# Mutating a minibinder against an Acinetobacter DUF1877 domain-containing protein

The site on this Acinetobacter DUF1877 domain-containing protein posed a problem of mixed chemistry. Glutamates, amides and exposed backbone groups lay beside valine and methionine side chains, so a binder had to cover nonpolar surface while finding partners for the polar groups it displaced from water. All structures and binding effects described here came from computational prediction, not from experiment.

Target sequence: MDAFLFSIAPNDLENLMLDAYSMEDIEHAPNLQQQIDLGKLWPVLDQVLSQHSSASLSLHDLIYAEYPISEHPKLKPVARYNPAVHVMELTQALEQISTEDLQKYCRQHRPTSDVAQLLGDNTAELDQAELTLLLTQLKSFYRNAMQQNHAVISLIAENLRPKRLI

Starting binder, 82 residues: SDAARSAALLAYLASKLDEFRREGDFENAIRLLEEAAERVRRYGLTDARQPLIDMIREVEAEAPDHPEYSEQLEEIKEILRQ

Computed backbone of the complex, before any changes:
């Protein structure tokens, strides 16, 4: 199960939402500004981030995103976006989660059964160095998106093949 | 309801609207106001309502005289009345 995040200007996202009919249309869209490959440990990071959610702000949205890009049944659950205003809200909350918070959580908790199922054969133990790097990369990605007033697209599916961004 | 969340939203809006207005990019300024209004309504950010209306009026006063902008800005104000 692959997971990628992209940033995109709101006008370009609006055009993409009108034009996209397949996963390929989204993962190869023109005008994507940033790309991050979340690697194999994104389900663990999602578990950690989600525990910092409040009643009014779900940090599960950092990885899965808030809204579907398309109402097409095959795209609706796996191709999602955060509007630029939500990106700002998520980024400010994300900045409050330290690498020490992540490391403490990993010492005290194991992956849930749902997360372990998503991980499959990748690891039975959490690699704290790899998770710390992923958290740092996620913060940099969201900080840049917020500063540019960009939306964030989330793609979570098997065999994603996004184009390399320059 | 959430004063801290409202304050963060308003600070972000002030910064980004100033950038868009300096660039003459009223299309993106209005889009940002619409996104903000939907967040205020959806999450009940009552403390942000009147300051957001004031920001809309500032953009309205500065925007080029264009029927589409006037229509969009009135629709955004209506979101906030709900």
């Amino acid at each position: 199960m692959d997971a990628f995040l992209f940033s995109i200007a709101p006008n370009d996202l609006e055009n993409l939402m009108l034009d996209a009919y397949s996963m390929e249309d989204i993962e190869h869209a023109p005008n994507l500004q940033q790309q991050i490959d979340l690697g194999k440990l994104w389900p663990v990071l999602d578990q950690v981030l989600s525990q910092h959610s409040s009643a009014s702000l779900s940090l599960h949205d950092l990885i899965y995103a808030e809204y579907p890009i398309s109402e097409h049944p095959k795209l609706k659950p796996v191709a999602r976006y955060n509007p630029a205003v939500h990106v700002m809200e998520l980024t400010q909350a994300l900045e409050q989660i330290s690498t020490e918070d992540l490391q403490k959580y990993c010492r005290q908790h194991r992956p849930t059964s749902d997360v372990a199922q998503l991980l499959g054969d990748n690891t039975a133990e959490l690699d704290q160095a790899e998770l710390t790097l992923l958290l740092t990369q996620l913060k940099s990605f969201y900080r840049n998106a917020m500063q540019q007033n960009h939306a964030v697209i989330s793609l979570i599916a098997e065999n994603l093949r996004p184009k390399r961004l320059i | 309801s959430d004063a801290a969340r409202s304050a963060a939203l308003l600070a972000y809006l002030a910064s980004k609207l100033d950038e868009f207005r300096r660039e003459g990019d009223f299309e993106n300024a209005i889009r940002l106001l619409e996104e903000a209004a939907e967040r205020v309504r959806r999450y009940g950010l009552t403390d942000a309502r009147q300051p957001l209306i004031d920001m809309i009026r500032e953009v309205e006063a500065e925007a080029p005289d264009h029927p589409e902008y006037s229509e969009q800005l009135e629709e955004i104000k209506e979101i906030l009345r709900q």

The binder met the site with two helices. Helix 1 ran from a contact with target S56 and E89, across M88, to M146, Q147 and N149. Helix 2 stretched from target P10, N11 and E14, across V85 and H86, to E66 and Y67. Every mutation was in the binder, and each candidate was compared with the reference, the best design up to that point.

## Candidate 1: R42H

R42, on helix 2, formed a salt bridge with target E66 and both packed against and hydrogen-bonded to target Y67. Replacing it with histidine was predicted to impair binding. H42 made no persistent contact, probably because the shorter, largely neutral side chain could not reproduce arginine's reach and charge in this setting.

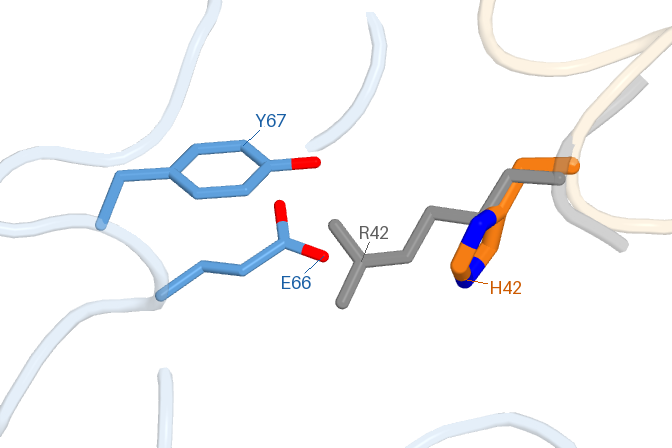
R42H beside target E66 and Y67, with the old side chain gray, the new one orange and target residues blue. Each close-up shows one of several predicted models, with close polar atoms joined by dashes; only those that persist from model to model count as bonds in the text.

## Candidate 2: Y12F

Y12, on helix 1, lay against target M88 and M146 and hydrogen-bonded to N149 and the M146 backbone. With phenylalanine there, the modelled interface deteriorated. F12 retained only the M88 packing. Since the two residues differ by just a hydroxyl, that group likely tied the ring to the polar edge of the patch.

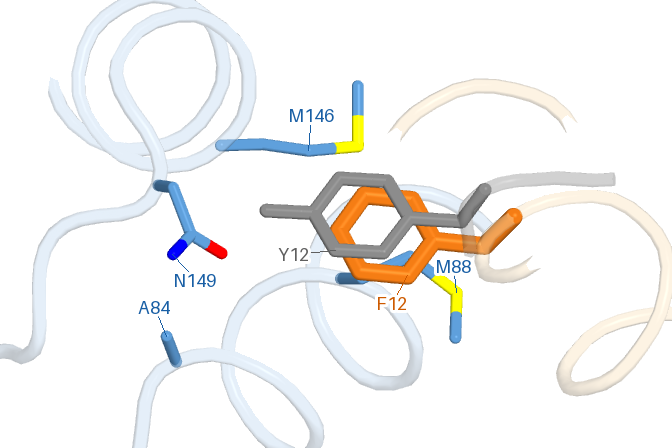
Y12F with target A84, M88, M146 and N149.

## Candidate 3: R31L

R31, on helix 2, rested on target P10 and N11 and formed a salt bridge with E14. Leucine was predicted to impair binding severely, and the binder could no longer be placed reliably. Leucine offers hydrocarbon surface but nothing to pair with a carboxylate or an amide, which may explain the loss.

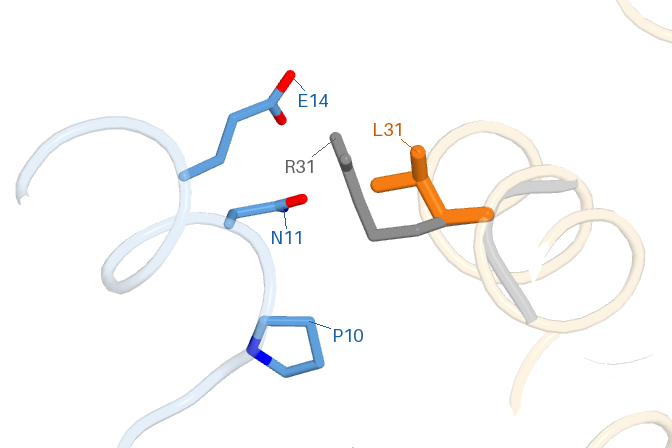
R31L overlaid on the earlier design's pose, with target P10, N11 and E14.

## Candidate 4: N28S

N28, on helix 2, only grazed target N11. The modelled interface improved when it became serine, and this candidate became the reference. S28 had no lasting target contact, and binder R42 lost its salt bridge to target E66, so the contacts did not account for the gain.

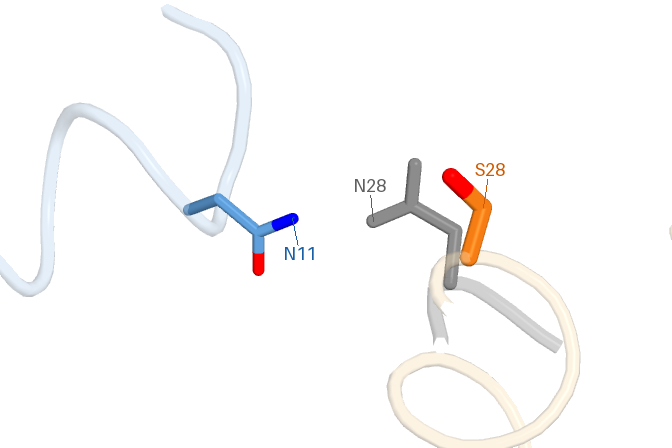
N28S near target N11.

## Candidate 5: Y12H/F20K

Both mutations fell on helix 1. Y12 packed on target M88 and hydrogen-bonded to N149 and the M146 backbone, while F20 lay against target N149. The modelled interface deteriorated sharply, leaving no dependable pose. Histidine may have been too short to replace tyrosine's hydroxyl, and lysine removed a flat packing surface, but their effects could not be separated.

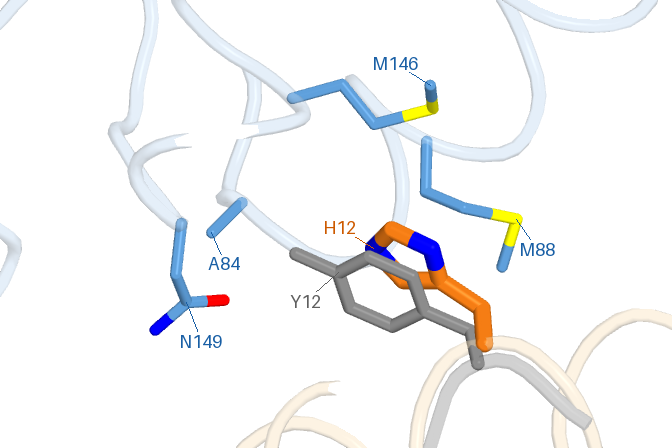
Y12H overlaid on the earlier design's pose, with target A84, M88, M146 and N149.

## Candidate 6: R5Y/A36D

R5, on helix 1, hydrogen-bonded to the target S56 backbone and lay along E89, forming a salt bridge with it. A36, on helix 2, brushed target V85. Together the mutations were predicted to impair binding greatly, and the binder's placement became uncertain. Removing a positive charge near target E89 or pushing a carboxylate toward nonpolar V85 could each have been responsible.

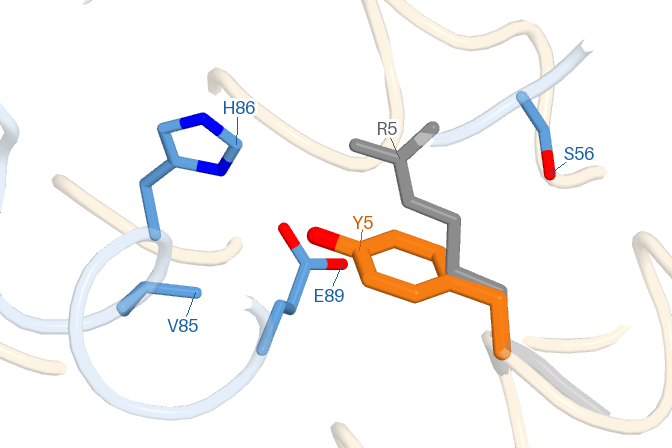
R5Y overlaid on the earlier design's pose, with target S56, V85, H86 and E89.

## Candidate 7: E27R

E27, on helix 2, made only glancing contact with target N11. Arginine was predicted to improve binding, and the mutation joined N28S in the reference. R27 packed against N11, plausibly thanks to its greater length. Reversing the charge may also have suited nearby target E14, although no salt bridge from R27 appeared.

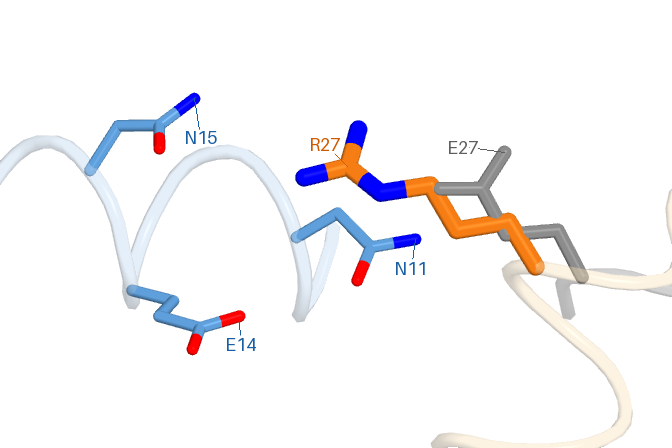
E27R with target N11, E14 and N15.

## Candidate 8: I30V

I30, on helix 2, had no consistent contact with the target. Shortening it to valine left the modelled interface essentially unchanged, and the reference kept isoleucine. V30 was likewise out of contact, as expected for a conservative change away from the binding surface.

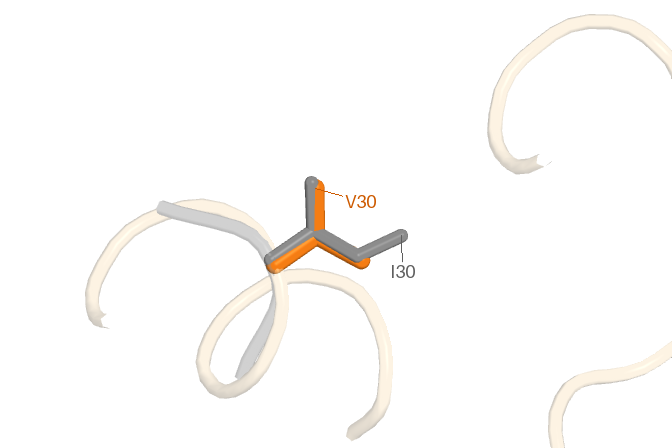
I30V, with no target residue close enough to be drawn.

## Candidate 9: R39H

R39, on helix 2, formed salt bridges with target E66 and E89, packed on V85 and H86, and hydrogen-bonded to H86. With histidine in its place the modelled interface improved, and R39H was carried forward.

H39 nestled against target V85, H86 and E89 and hydrogen-bonded to E89. Elsewhere, binder R5 gained packing on target E89 and binder R31 on target N11, while binder E35 lost its hydrogen bond to the target V85 backbone. A compact ring may have fitted well enough to outweigh the lost salt bridges, which are often worth less than they look because charged groups must shed water to form them.

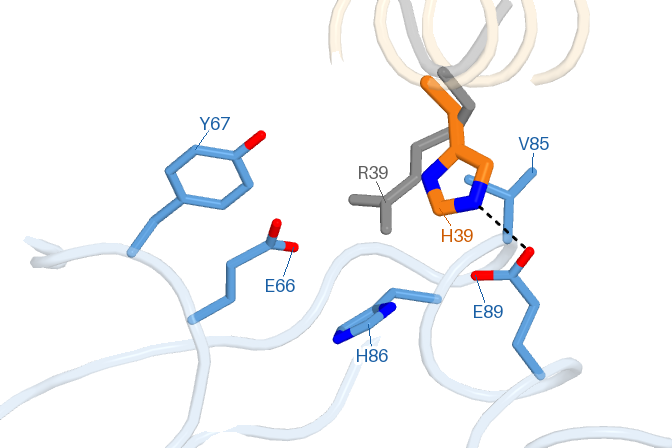
R39H among target E66, Y67, V85, H86 and E89.

## Candidate 10: R31N

In this reference, R31 packed along target P10, N11 and E14 and held its salt bridge to E14. Asparagine was predicted to impair binding. N31 made only a hydrogen bond to target N11. Binder E35 picked up packing on target P83 and a hydrogen bond to the V85 backbone, without making up the difference. Taken with R31L, this suggested that the position needed length and positive charge, with polarity alone a partial substitute.

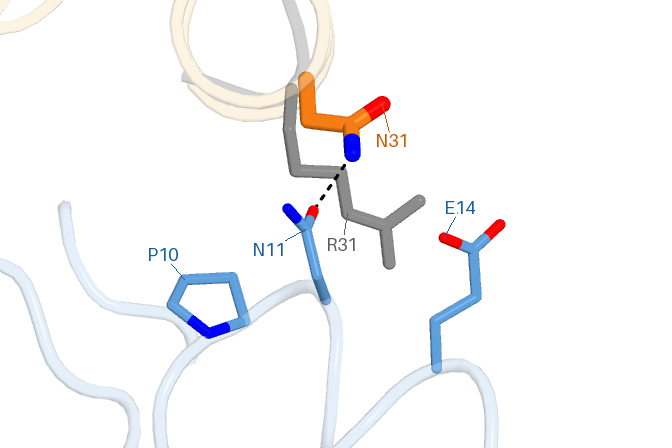
R31N with target P10, N11 and E14.

## Candidate 11: Y12F

Y12 still packed on target M88 and M146 and hydrogen-bonded to N149 and the M146 backbone. When phenylalanine was tried in this newer background, the modelled interface deteriorated. F12 lay against target V85 and M88 without hydrogen bonds. Binder K16 gained packing on target N149, while binder R31 lost its packing on target N11. The ring's new nonpolar contact apparently could not replace the hydroxyl.

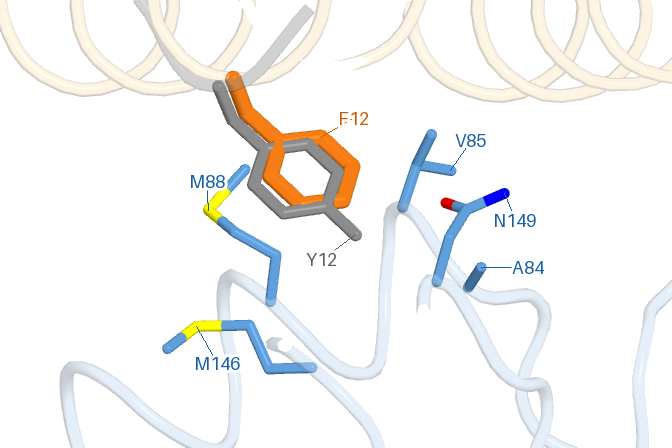
Y12F with target A84, V85, M88, M146 and N149.

## Candidate 12: Y12T

Here threonine replaced the same tyrosine, which spanned target M88, M146 and N149. The change was predicted to impair binding heavily. T12 touched target M88 and hydrogen-bonded to Q92 instead. Binder L9 lost its packing on target V85 and M88, and binder R31 on target N11, although binder L13 now met target M88 and binder R5 gained a hydrogen bond to target S56. A hydroxyl on so short a side chain probably could not reach tyrosine's partners, and losing the ring seemed to disturb the neighbouring packing.

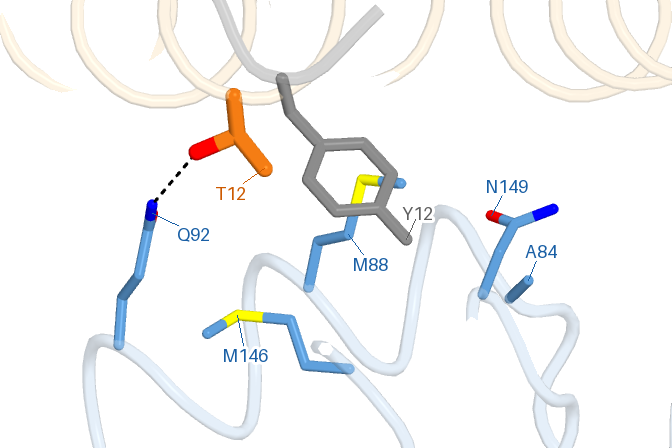
Y12T with target A84, M88, Q92, M146 and N149.

## Candidate 13: E35D/R42H

On helix 2, E35 hydrogen-bonded to the target A84 backbone and packed on V85. R42 packed against and hydrogen-bonded to target Y67, and in this reference again formed a salt bridge with E66. The pair was predicted to improve binding, and both mutations entered the reference.

D35 only skimmed target P10 and V85, while H42 kept the packing and hydrogen bond with target Y67 but lost the salt bridge. The contacts offered no clear reason for the gain. R42H alone had been predicted to impair the starting design, where the histidine did not engage Y67, so its effect may have depended on E35D or the intervening mutations. Neither change could be credited separately.

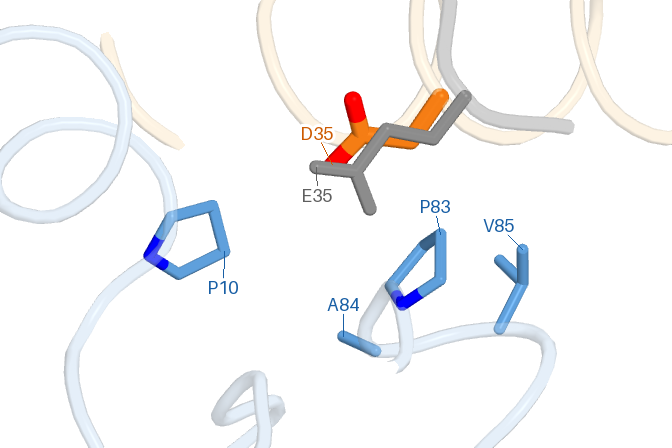
E35D with target P10, P83, A84 and V85.

## Candidate 14: Y12F

With helix 2 altered further, Y12 rested on target M88 and kept its hydrogen bonds to N149 and the M146 backbone. Phenylalanine was once more predicted to impair binding. F12 preserved only the M88 contact. The same result in three backgrounds strengthened the inference that the hydroxyl mattered.

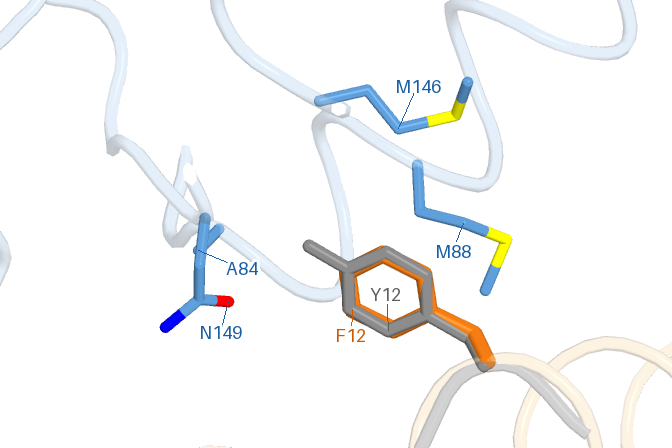
Y12F beside target A84, M88, M146 and N149.

## Candidate 15: L13V/Y43H

L13, on helix 1, lightly touched target V85, and Y43, on helix 2, packed against and hydrogen-bonded to target E66. The pair made no appreciable difference to predicted binding, so the reference stood. V13 remained marginal, and H43 kept a hydrogen bond to E66 without the packing, while binder K16 lost its packing on target Q147. Preserving a donor for E66 may have been enough, though opposing effects could also have cancelled.

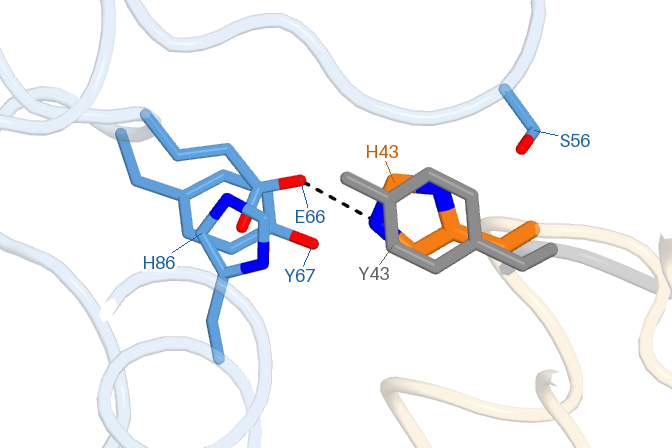
Y43H with target S56, E66, Y67 and H86.

## Candidate 16: D35F/H42W

On helix 2, D35 sat at the fringe of target P10 and V85, and H42 packed against and hydrogen-bonded to target Y67. With phenylalanine and tryptophan installed, the modelled interface deteriorated drastically and no trustworthy pose remained. The larger rings may have crowded the helix away from the target, but either mutation could have dominated.

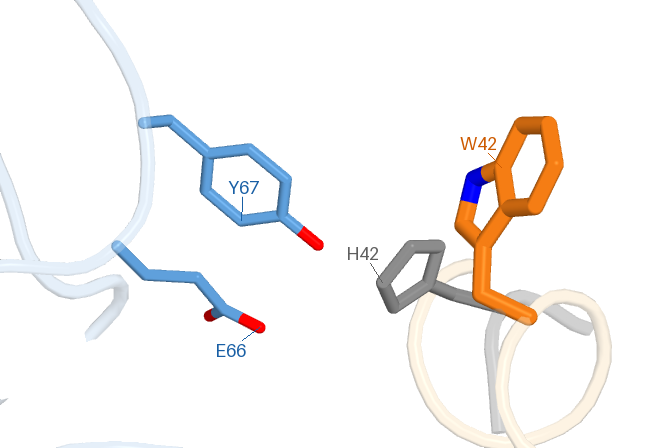
H42W overlaid on the earlier design's pose, with target E66 and Y67.

## The resulting design

Candidate 13 was the best overall, carrying E27R/N28S/E35D/R39H/R42H, all on helix 2. Its interface was modelled with confidence, and it was predicted to bind far better than the starting design.

Final binder: SDAARSAALLAYLASKLDEFRREGDFRSAIRLLEDAAEHVRHYGLTDARQPLIDMIREVEAEAPDHPEYSEQLEEIKEILRQ

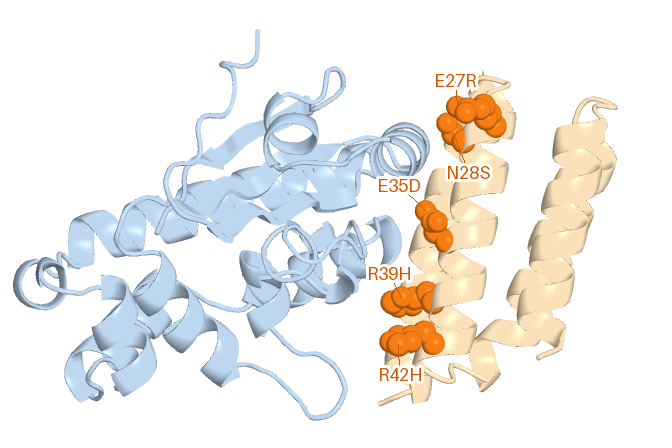
The final complex, with the target pale blue, the binder pale orange and side chains that differ from the start shown as orange spheres.

## What this target wants from a binder

On helix 1, the predictions favored tyrosine at position 12, with a ring to cover target M88 and a hydroxyl reaching N149 and the M146 backbone. Around it, binder R5 engaged target S56 and E89, binder L9 covered target V85 and M88, and binder K16 and F20 met target Q147 and N149 respectively. None of these supporting positions was mutated alone, so their requirements were less certain.

On helix 2, the predictions favored a long, positive side chain at position 31 for target P10, N11 and E14, with another arginine at 27 against N11. Position 39 did better with a compact, hydrogen-bonding histidine against target V85, H86 and E89 than with arginine. Histidine at 42 served target Y67 in the later background containing D35, and position 43 appeared to accept tyrosine or histidine as a donor to target E66. Serine was preferred to asparagine at 28 for reasons the contacts did not reveal.

The predictions argued against removing the hydroxyl or ring of binder Y12, and against shorter, neutral replacements for binder R31. They also disfavored the combinations Y12H/F20K, R5Y/A36D and the bulky D35F/H42W. Salt bridges were best judged position by position: the one to target E14 appeared important, whereas those from binder positions 39 and 42 were given up as the modelled interface improved.